# Side-chain substitutions in a minibinder against a DUF4325 protein

The target was a bacterial DUF4325 domain-containing protein. Its site consisted mostly of loops, with tyrosines, prolines and glycines lying among several arginines.

Target sequence: MKIINIRENFSRYPAGRYRADGPYNGEKFREELLVPALSEAIDKGEKVKVELDGVRGYNSSFLEEAFGGLVRSGKFASTRDLSERFEFVSTDKSLIEEIRGYMEEATPAVAQ

Starting minibinder, 67 residues: SEIDRLIDRYMNLEVKKRDLRRMRQLLEEAVREGRYEDADMLEELIPKAQWVVENRPPGSPNSEDDQ

Predicted complex (target, then binder):
Amino acid sequence: MKIINIRENFSRYPAGRYRADGPYNGEKFREELLVPALSEAIDKGEKVKVELDGVRGYNSSFLEEAFGGLVRSGKFASTRDLSERFEFVSTDKSLIEEIRGYMEEATPAVAQ
Amino acid sequence: SEIDRLIDRYMNLEVKKRDLRRMRQLLEEAVREGRYEDADMLEELIPKAQWVVENRPPGSPNSEDDQ
């Protein structure tokens, strides 16, 4: 199982939507951590575990770009129920619901 | 706390040059006073805040940070 610990593998202070917003933004997290981990996990028939606790907090723009942007990118358009390929670990269940909501609400792009 | 407020300014992308100077002052104080948990937080924060300050457009209406 692929494991991403945001505090240890990314930043204690995740912030911003796009690369121009700051050094540890949602676009960076998506492209550099989520996409590679998810690609490998799908190839192996595994889930990706995302450990969310221990960071300062999460802005909605960060989460939406990371996870909603994942769906919008179209990179995984052939994967059914992409949201279910993640196991989220947090004491904050509303945070998990928020993240899953962004993925469910996003519209996949047509892959070119 | 003042450190918490500065973290929030960074997280909201509102951090300015004067905030960065204050972060550095607080780091020096924390080390001097043996408050190593505070120092660890600031050591991680400062380079990130510096990046944001350095990438802001020149001539911003809030350029008072350059004084």
């Amino acid at each position: 199982m692929k494991i991403i610990n945001i505090r240890e593998n990314f930043s204690r202070y995740p912030a911003g939507r796009y690369r121009a917003d700051g050094p540890y933004n949602g676009e960076k997290f998506r492209e550099e951590l989520l996409v590679p981990a998810l690609s490998e996990a799908i190839d192996k028939g595994e889930k990706v575990k995302v450990e969310l606790d221990g960071v300062r907090g999460y802005n909605s723009s960060f989460l939406e770009e990371a996870f909603g942007g994942l769906v919008r990118s179209g990179k995984f358009a052939s994967t059914r129920d992409l949201s279910e390929r993640f196991e989220f670990v947090s004491t904050d269940k509303s945070l998990i619901e928020e993240i899953r909501g962004y993925m469910e609400e996003a519209t996949p792009a047509v892959a070119q | 706390s003042e450190i918490d407020r500065l973290i929030d300014r960074y997280m909201n992308l509102e951090v300015k040059k004067r905030d960065l100077r204050r972060m550095r002052q607080l780091l020096e104080e924390a080390v001097r006073e043996g408050r190593y948990e505070d120092a660890d937080m600031l050591e991680e924060l400062i380079p990130k805040a510096q990046w944001v300050v350095e990438n802001r457009p020149p001539g911003s209406p809030n350029s008072e940070d350059d004084q």

All structures and outcomes here were computed, and none was checked by experiment.

The starting binder used helices 1 and 3 to surround target Tyr13, while its acidic side chains paired with target Arg12 and Arg56. Each variant was made from, and compared with, the best design at that point, called the current lead.

## 1. Met11 to Asp, Glu44 to Ser, Leu45 to Val

Against the starting design, the variant with Met11 to Asp, Glu44 to Ser and Leu45 to Val lost heavily on predicted affinity. All three original side chains had touched target Tyr13, and Glu44 had also paired with target Arg12. The variant could not be placed reliably. Shortening all three probably stripped away packing, though no single substitution could be blamed.

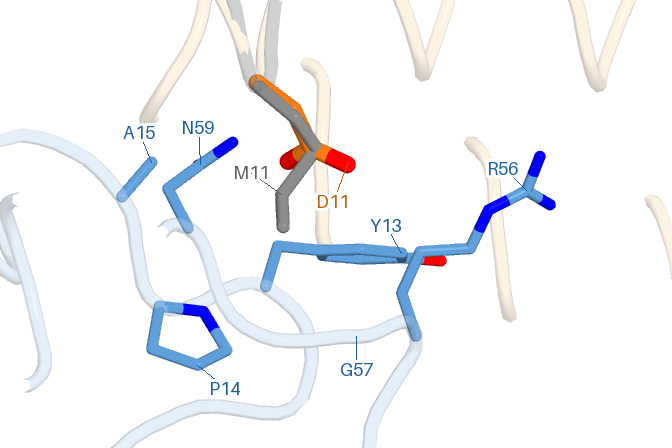
Met11 to Asp overlaid on the earlier pose, with the old side chain gray, the new one orange and target residues, including Tyr13, Pro14 and Arg56, blue. Only one of the repeated predictions is pictured each time, with dashes for its possible hydrogen bonds; the text follows the consensus of the predictions, so the two can differ.

## 2. Tyr10 to Leu

The Tyr10 to Leu variant was predicted to bind the target far worse. In helix 1, Tyr10 had rested against target Tyr13, and with leucine no dependable binding arrangement emerged. A smaller, branched side chain apparently could not replace the tyrosine ring.

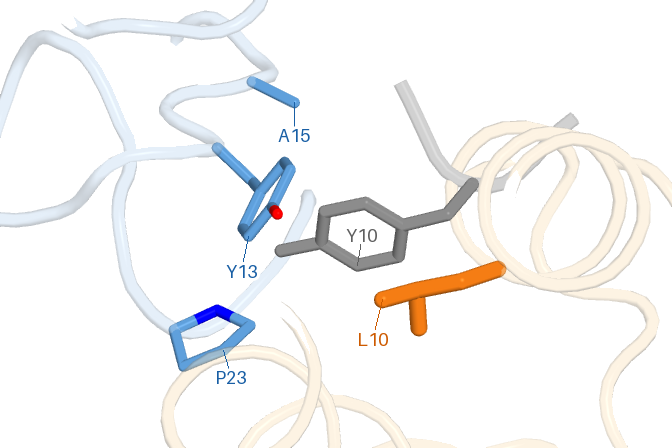
Tyr10 to Leu beside target Tyr13, Ala15 and Pro23.

## 3. Ile7 to Ala, Tyr10 to Thr, Leu13 to Tyr

Binding-wise, the variant with Ile7 to Ala, Tyr10 to Thr and Leu13 to Tyr was modelled as impaired. Binder Ile7 and Tyr10 had both met target Tyr13, while binder Leu13 lay against target Gly16 and Asp21. The variant's placement was uncertain. Lost bulk on helix 1 or added bulk in the following loop could have contributed.

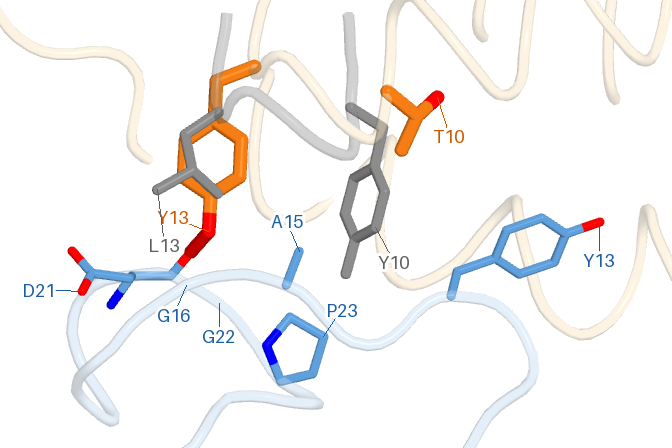
Binder Leu13 to Tyr and Tyr10 to Thr, with target Tyr13, Gly16 and Asp21.

## 4. Ser60 to Asp

Let's talk about Ser60 to Asp. It helped predicted binding, and this variant became the current lead. Neither residue made a lasting target contact from this loop position, although binder Asp4 gained a backbone hydrogen bond to target Arg56. Extra negative charge might have suited the arginine-rich site, but the contacts offered no direct explanation.

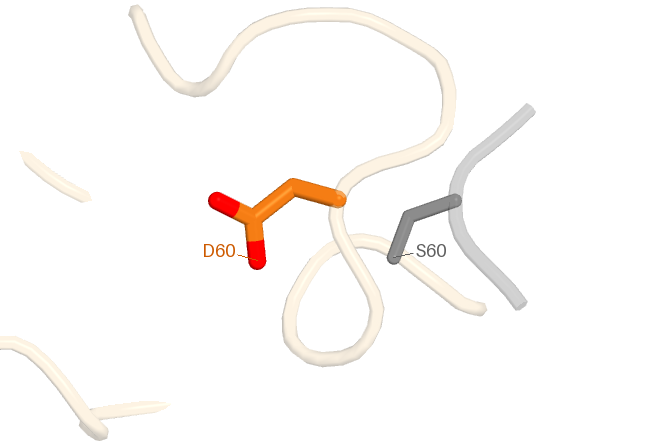
Ser60 to Asp, with the old binder overlaid on the new pose and no target residue near enough to draw.

## 5. Lys48 to Gln

Against the current lead, the Lys48 to Gln variant won on predicted affinity by a wide margin, so Gln48 was carried forward with Asp60. From helix 3, glutamine kept lysine's packing against target Pro23 and Tyr24 and added a hydrogen bond to target Ser11. Binder Glu44 gained a salt bridge to target Arg7, while Asp4 lost its recent backbone bond. The neutral amide probably supplied a useful polar partner while removing a positive charge near the target's arginines.

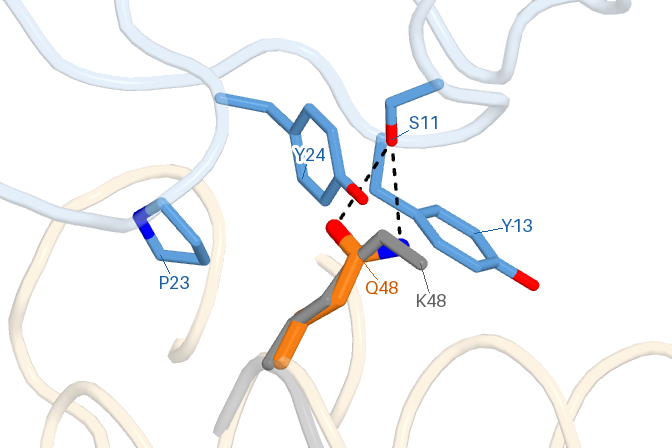
Lys48 to Gln with target Ser11, Pro23 and Tyr24.

## 6. Glu44 to Met

The Glu44 to Met variant bound much more weakly, according to the prediction. In helix 3, glutamate had formed salt bridges with target Arg7 and Arg12, hydrogen-bonded to the Arg12 backbone and touched target Tyr13. Methionine, lacking a carboxylate, merely leaned on Arg12. Binder Met41 also lost its backbone hydrogen bond to target Tyr13, suggesting that the disturbance spread.

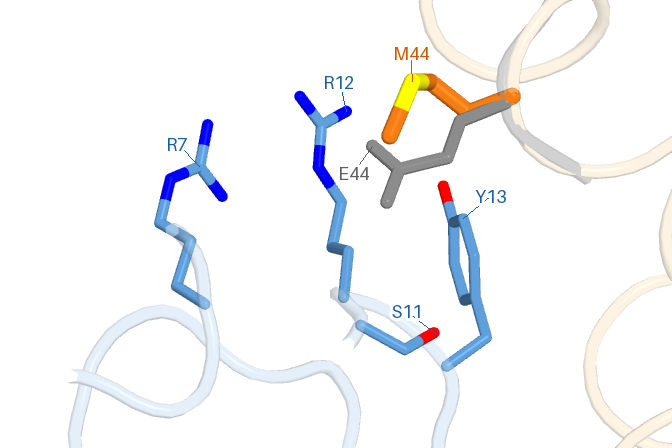
Glu44 to Met near target Arg7, Arg12 and Tyr13.

## 7. Leu45 to Met

In computed binding, the Leu45 to Met variant was severely impaired. Both side chains reached target Tyr13 from helix 3, but binder Met11 lost contact with target Pro14, and Glu44 lost its bond to the target Arg12 backbone. The longer, unbranched methionine may have shifted the fit around the ring despite being similarly hydrophobic.

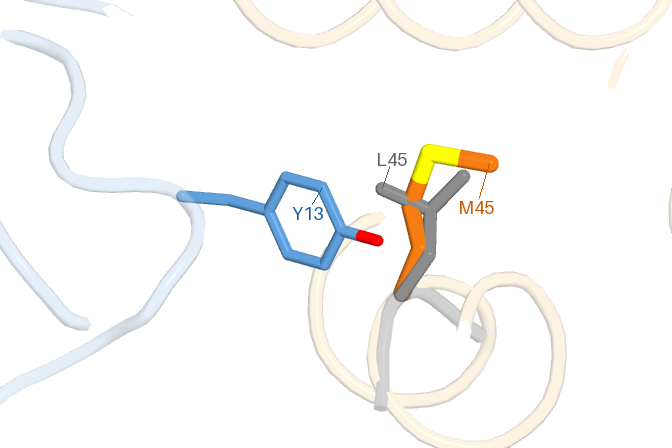
Leu45 to Met beside target Tyr13.

## 8. Tyr10 to Phe, Glu44 to Arg, Leu45 to Met

Consider Tyr10 to Phe, Glu44 to Arg and Leu45 to Met together. They badly hurt predicted binding, and no convincing complex formed. Arginine put a positive charge where glutamate had paired with two target arginines, making repulsion plausible. Met45 had already fared poorly alone, so the effect of removing the Tyr10 hydroxyl remained unknown.

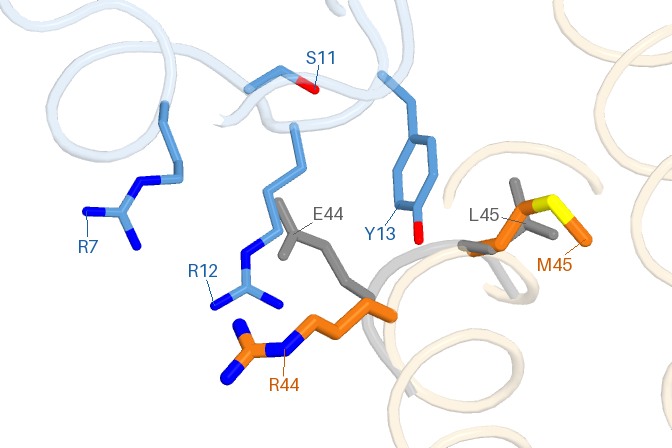
Glu44 to Arg and Leu45 to Met with target Arg7, Arg12 and Tyr13.

## 9. Glu44 to Asn

Against the current lead, the Glu44 to Asn variant lost on modelled affinity. Asparagine still touched target Arg12 and Tyr13, but both salt bridges and the bond to the target backbone disappeared. Polarity alone seemed insufficient without glutamate's charge and reach.

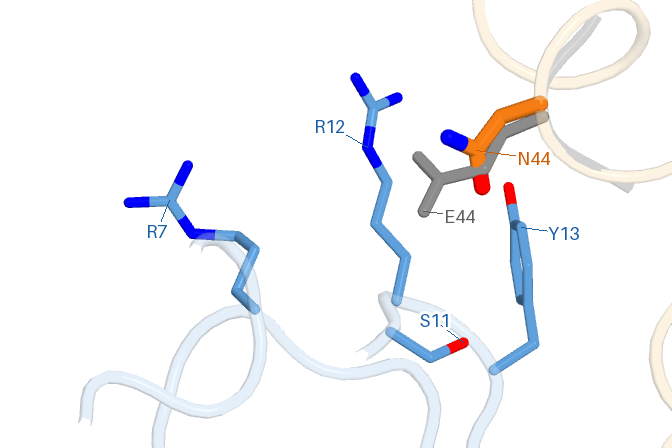
Glu44 to Asn near target Arg7, Arg12 and Tyr13.

## 10. Tyr10 to Trp

The Tyr10 to Trp variant was expected to bind far worse. Tyrosine had nestled against target Tyr13, whereas tryptophan left the binder without a trustworthy position. Together with the leucine result, this suggested a need for a particular size and shape, which a larger aromatic did not meet.

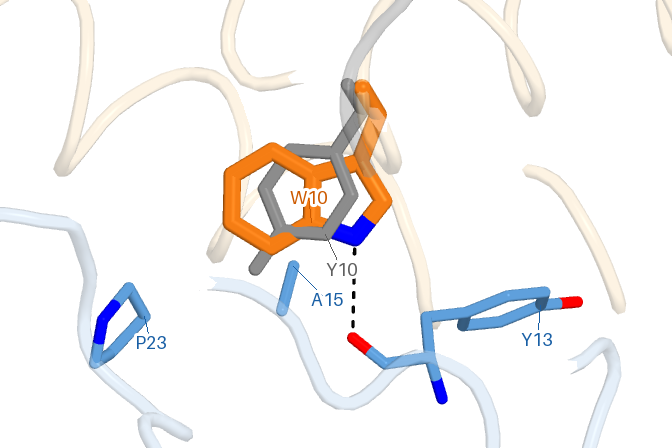
Tyr10 to Trp beside target Tyr13, Ala15 and Pro23.

## 11. Leu13 to Pro

Binding-wise, the Leu13 to Pro variant was predicted to be impaired. Leucine had extended from a binder loop to target Gly16 and Asp21, but proline only grazed Asp21. Its compact ring probably lacked the reach, and may also have constrained the loop backbone.

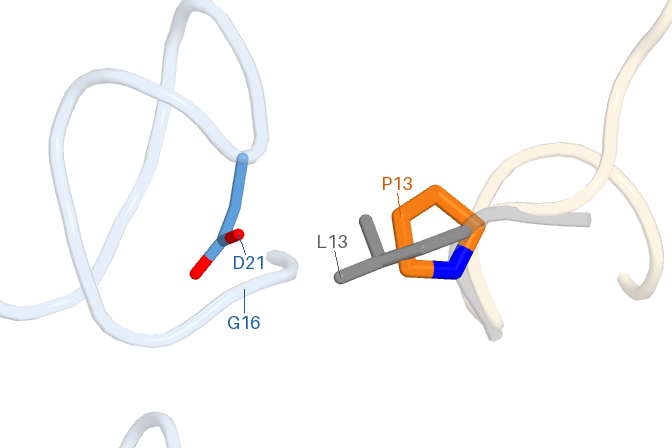
Leu13 to Pro with target Gly16 and Asp21.

## 12. Gln48 to Glu

Let's look at Gln48 to Glu. It greatly hurt computed binding. Glutamine had bonded to target Ser11 and lain against Pro23 and Tyr24, while the variant found no reliable placement. Glutamate has nearly the same shape, but its side chain cannot donate a hydrogen bond and is costly to bury. Either could explain why an acid failed here despite the target's arginines.

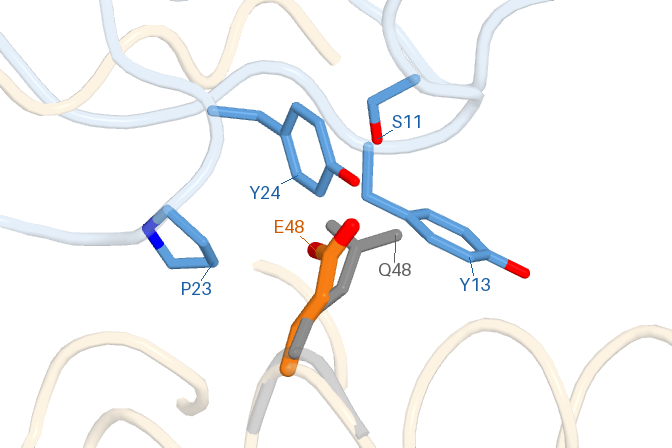
Gln48 to Glu overlaid on the earlier pose, with target Ser11, Pro23 and Tyr24.

## 13. Leu13 to Asp, Glu44 to Arg, Gln48 to Lys

Against the current lead, the variant with Leu13 to Asp, Glu44 to Arg and Gln48 to Lys fell far behind on predicted affinity. How it sat on the target was unresolved. It gave up the loop's hydrophobic side chain, reversed the charge facing target Arg7 and Arg12, and undid the favorable substitution at binder position 48. Any of these could have mattered.

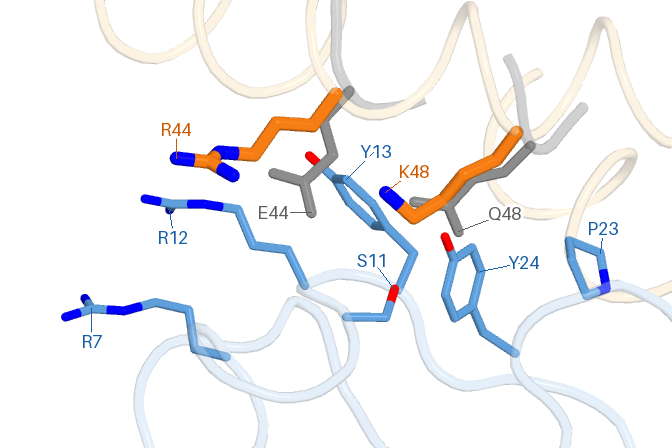
Glu44 to Arg and Gln48 to Lys with target Arg7, Ser11, Arg12 and Tyr24.

## 14. Asp8 to Asn, Met11 to Leu, Met41 to Asp

The variant with Asp8 to Asn, Met11 to Leu and Met41 to Asp bound far worse in the prediction. Asn8 lost the salt bridge to target Arg56. Leu11 kept target Tyr13 and picked up Gly57, but let go of Pro14, Ala15 and Arg56. Binder Asp41 gained salt bridges to target Arg12 and Arg56 and another hydrogen bond to Tyr13. These evidently did not offset the losses, which included binder Glu44's bridge to target Arg7.

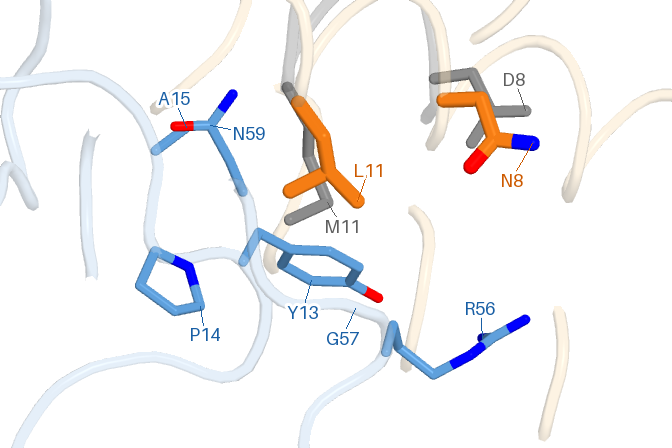
Met11 to Leu and Asp8 to Asn near target Tyr13, Pro14, Arg56 and Gly57.

## 15. Met11 to Ser

In modelled binding, the Met11 to Ser variant was greatly impaired. From helix 1, methionine had fitted against target Tyr13, Pro14, Ala15 and Arg56, with a backbone hydrogen bond to Asn59. Serine only brushed Ala15 and Asn59. New contacts between binder Gln48 and target Tyr13 apparently could not replace that nonpolar packing.

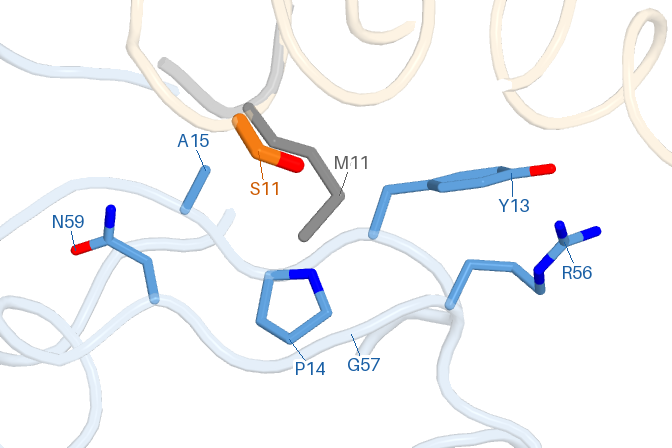
Met11 to Ser with target Tyr13, Pro14, Ala15 and Asn59.

## 16. Asp4 to Ile, Asp8 to Glu, Met11 to Val

Take Asp4 to Ile, Asp8 to Glu and Met11 to Val. Together they sharply reduced predicted binding. Both helix 1 salt bridges to target Arg56 vanished: Ile4 only rested against it, and Glu8 held no persistent contact despite keeping the charge. Val11 scarcely reached the target, consistent with a need for length there, although its share of the loss was not isolated.

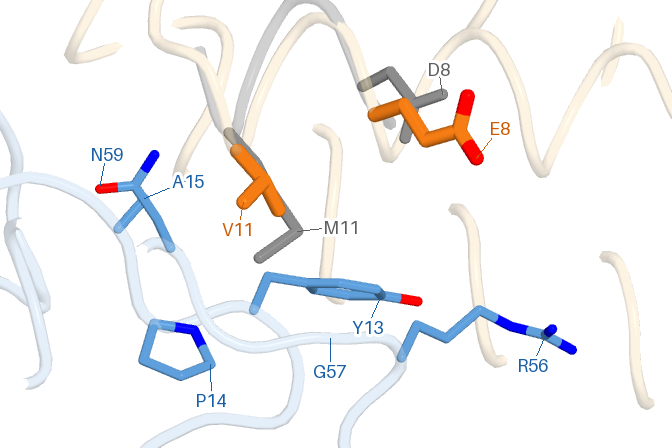
Met11 to Val and Asp8 to Glu near target Pro14, Ala15 and Arg56.

## 17. Glu14 to Arg, Lys16 to Arg, Ser63 to Ala

Against the current lead, the variant with Glu14 to Arg, Lys16 to Arg and Ser63 to Ala won on predicted affinity, and all three were kept. Binder positions 14 and 16 sat in a loop and position 63 in helix 4. None engaged the target consistently before or after, so the contacts neither explained the gain nor singled out a substitution.

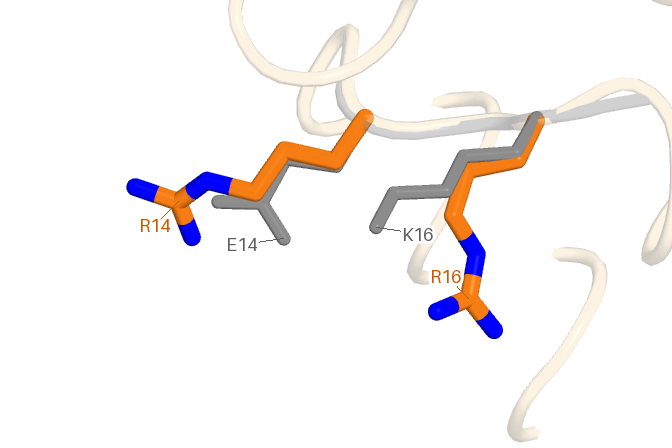
Glu14 to Arg and Lys16 to Arg, with no target residue near enough to draw.

## 18. Asp4 to Asn, Ile7 to Val, Glu44 to Ser

The variant with Asp4 to Asn, Ile7 to Val and Glu44 to Ser was predicted to bind much worse. Asn4 traded a salt bridge with target Arg56 for a hydrogen bond, while Val7 kept isoleucine's partners. Ser44 lost the bridge to target Arg7 and the bond to the Arg12 backbone, and hardly reached Tyr13. Weaker charge pairing on both helices was a plausible cause.

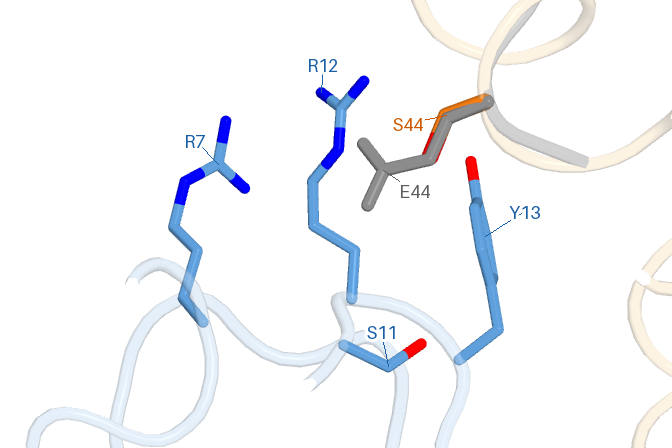
Glu44 to Ser with target Arg7, Arg12 and Tyr13.

## The resulting design and what the target wants

Variant 17 was the best overall, with predicted binding far better than the start. It carried Ser60 to Asp, Lys48 to Gln, Glu14 to Arg, Lys16 to Arg and Ser63 to Ala.

Final sequence: SEIDRLIDRYMNLRVRKRDLRRMRQLLEEAVREGRYEDADMLEELIPQAQWVVENRPPGDPNAEDDQ

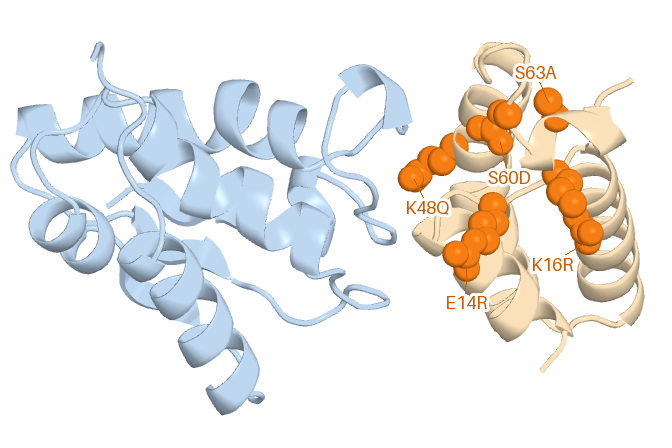
The final complex, with the target pale blue, the binder pale orange and side chains that differ from the start as orange spheres.

The predictions favored a close hydrophobic fit around target Tyr13, supplied by binder Ile7, Tyr10, Met11 and Leu45 and supported by Met41's backbone hydrogen bond. Binder Leu13 extended the packing to target Gly16 and Asp21. Trp51, which was never varied, covered target Gly22 and Pro23.

Around that center, they favored well-placed polar groups: binder Asp4 and Asp8 facing target Arg56, the unvaried Asp40 facing target Arg12, and Glu44 reaching target Arg7 and the Arg12 backbone. At binder position 48, neutral glutamine bonding to target Ser11 did far better than either lysine or glutamate.

Positions outside the interface offered room for predicted gains, but most substitutions within it were costly. The predictions argued against shortening Met11, removing or reversing the charge of Glu44, charging position 48, putting proline at binder position 13, and assuming that similar residues, such as tryptophan for Tyr10 or methionine for Leu45, would fit equally well.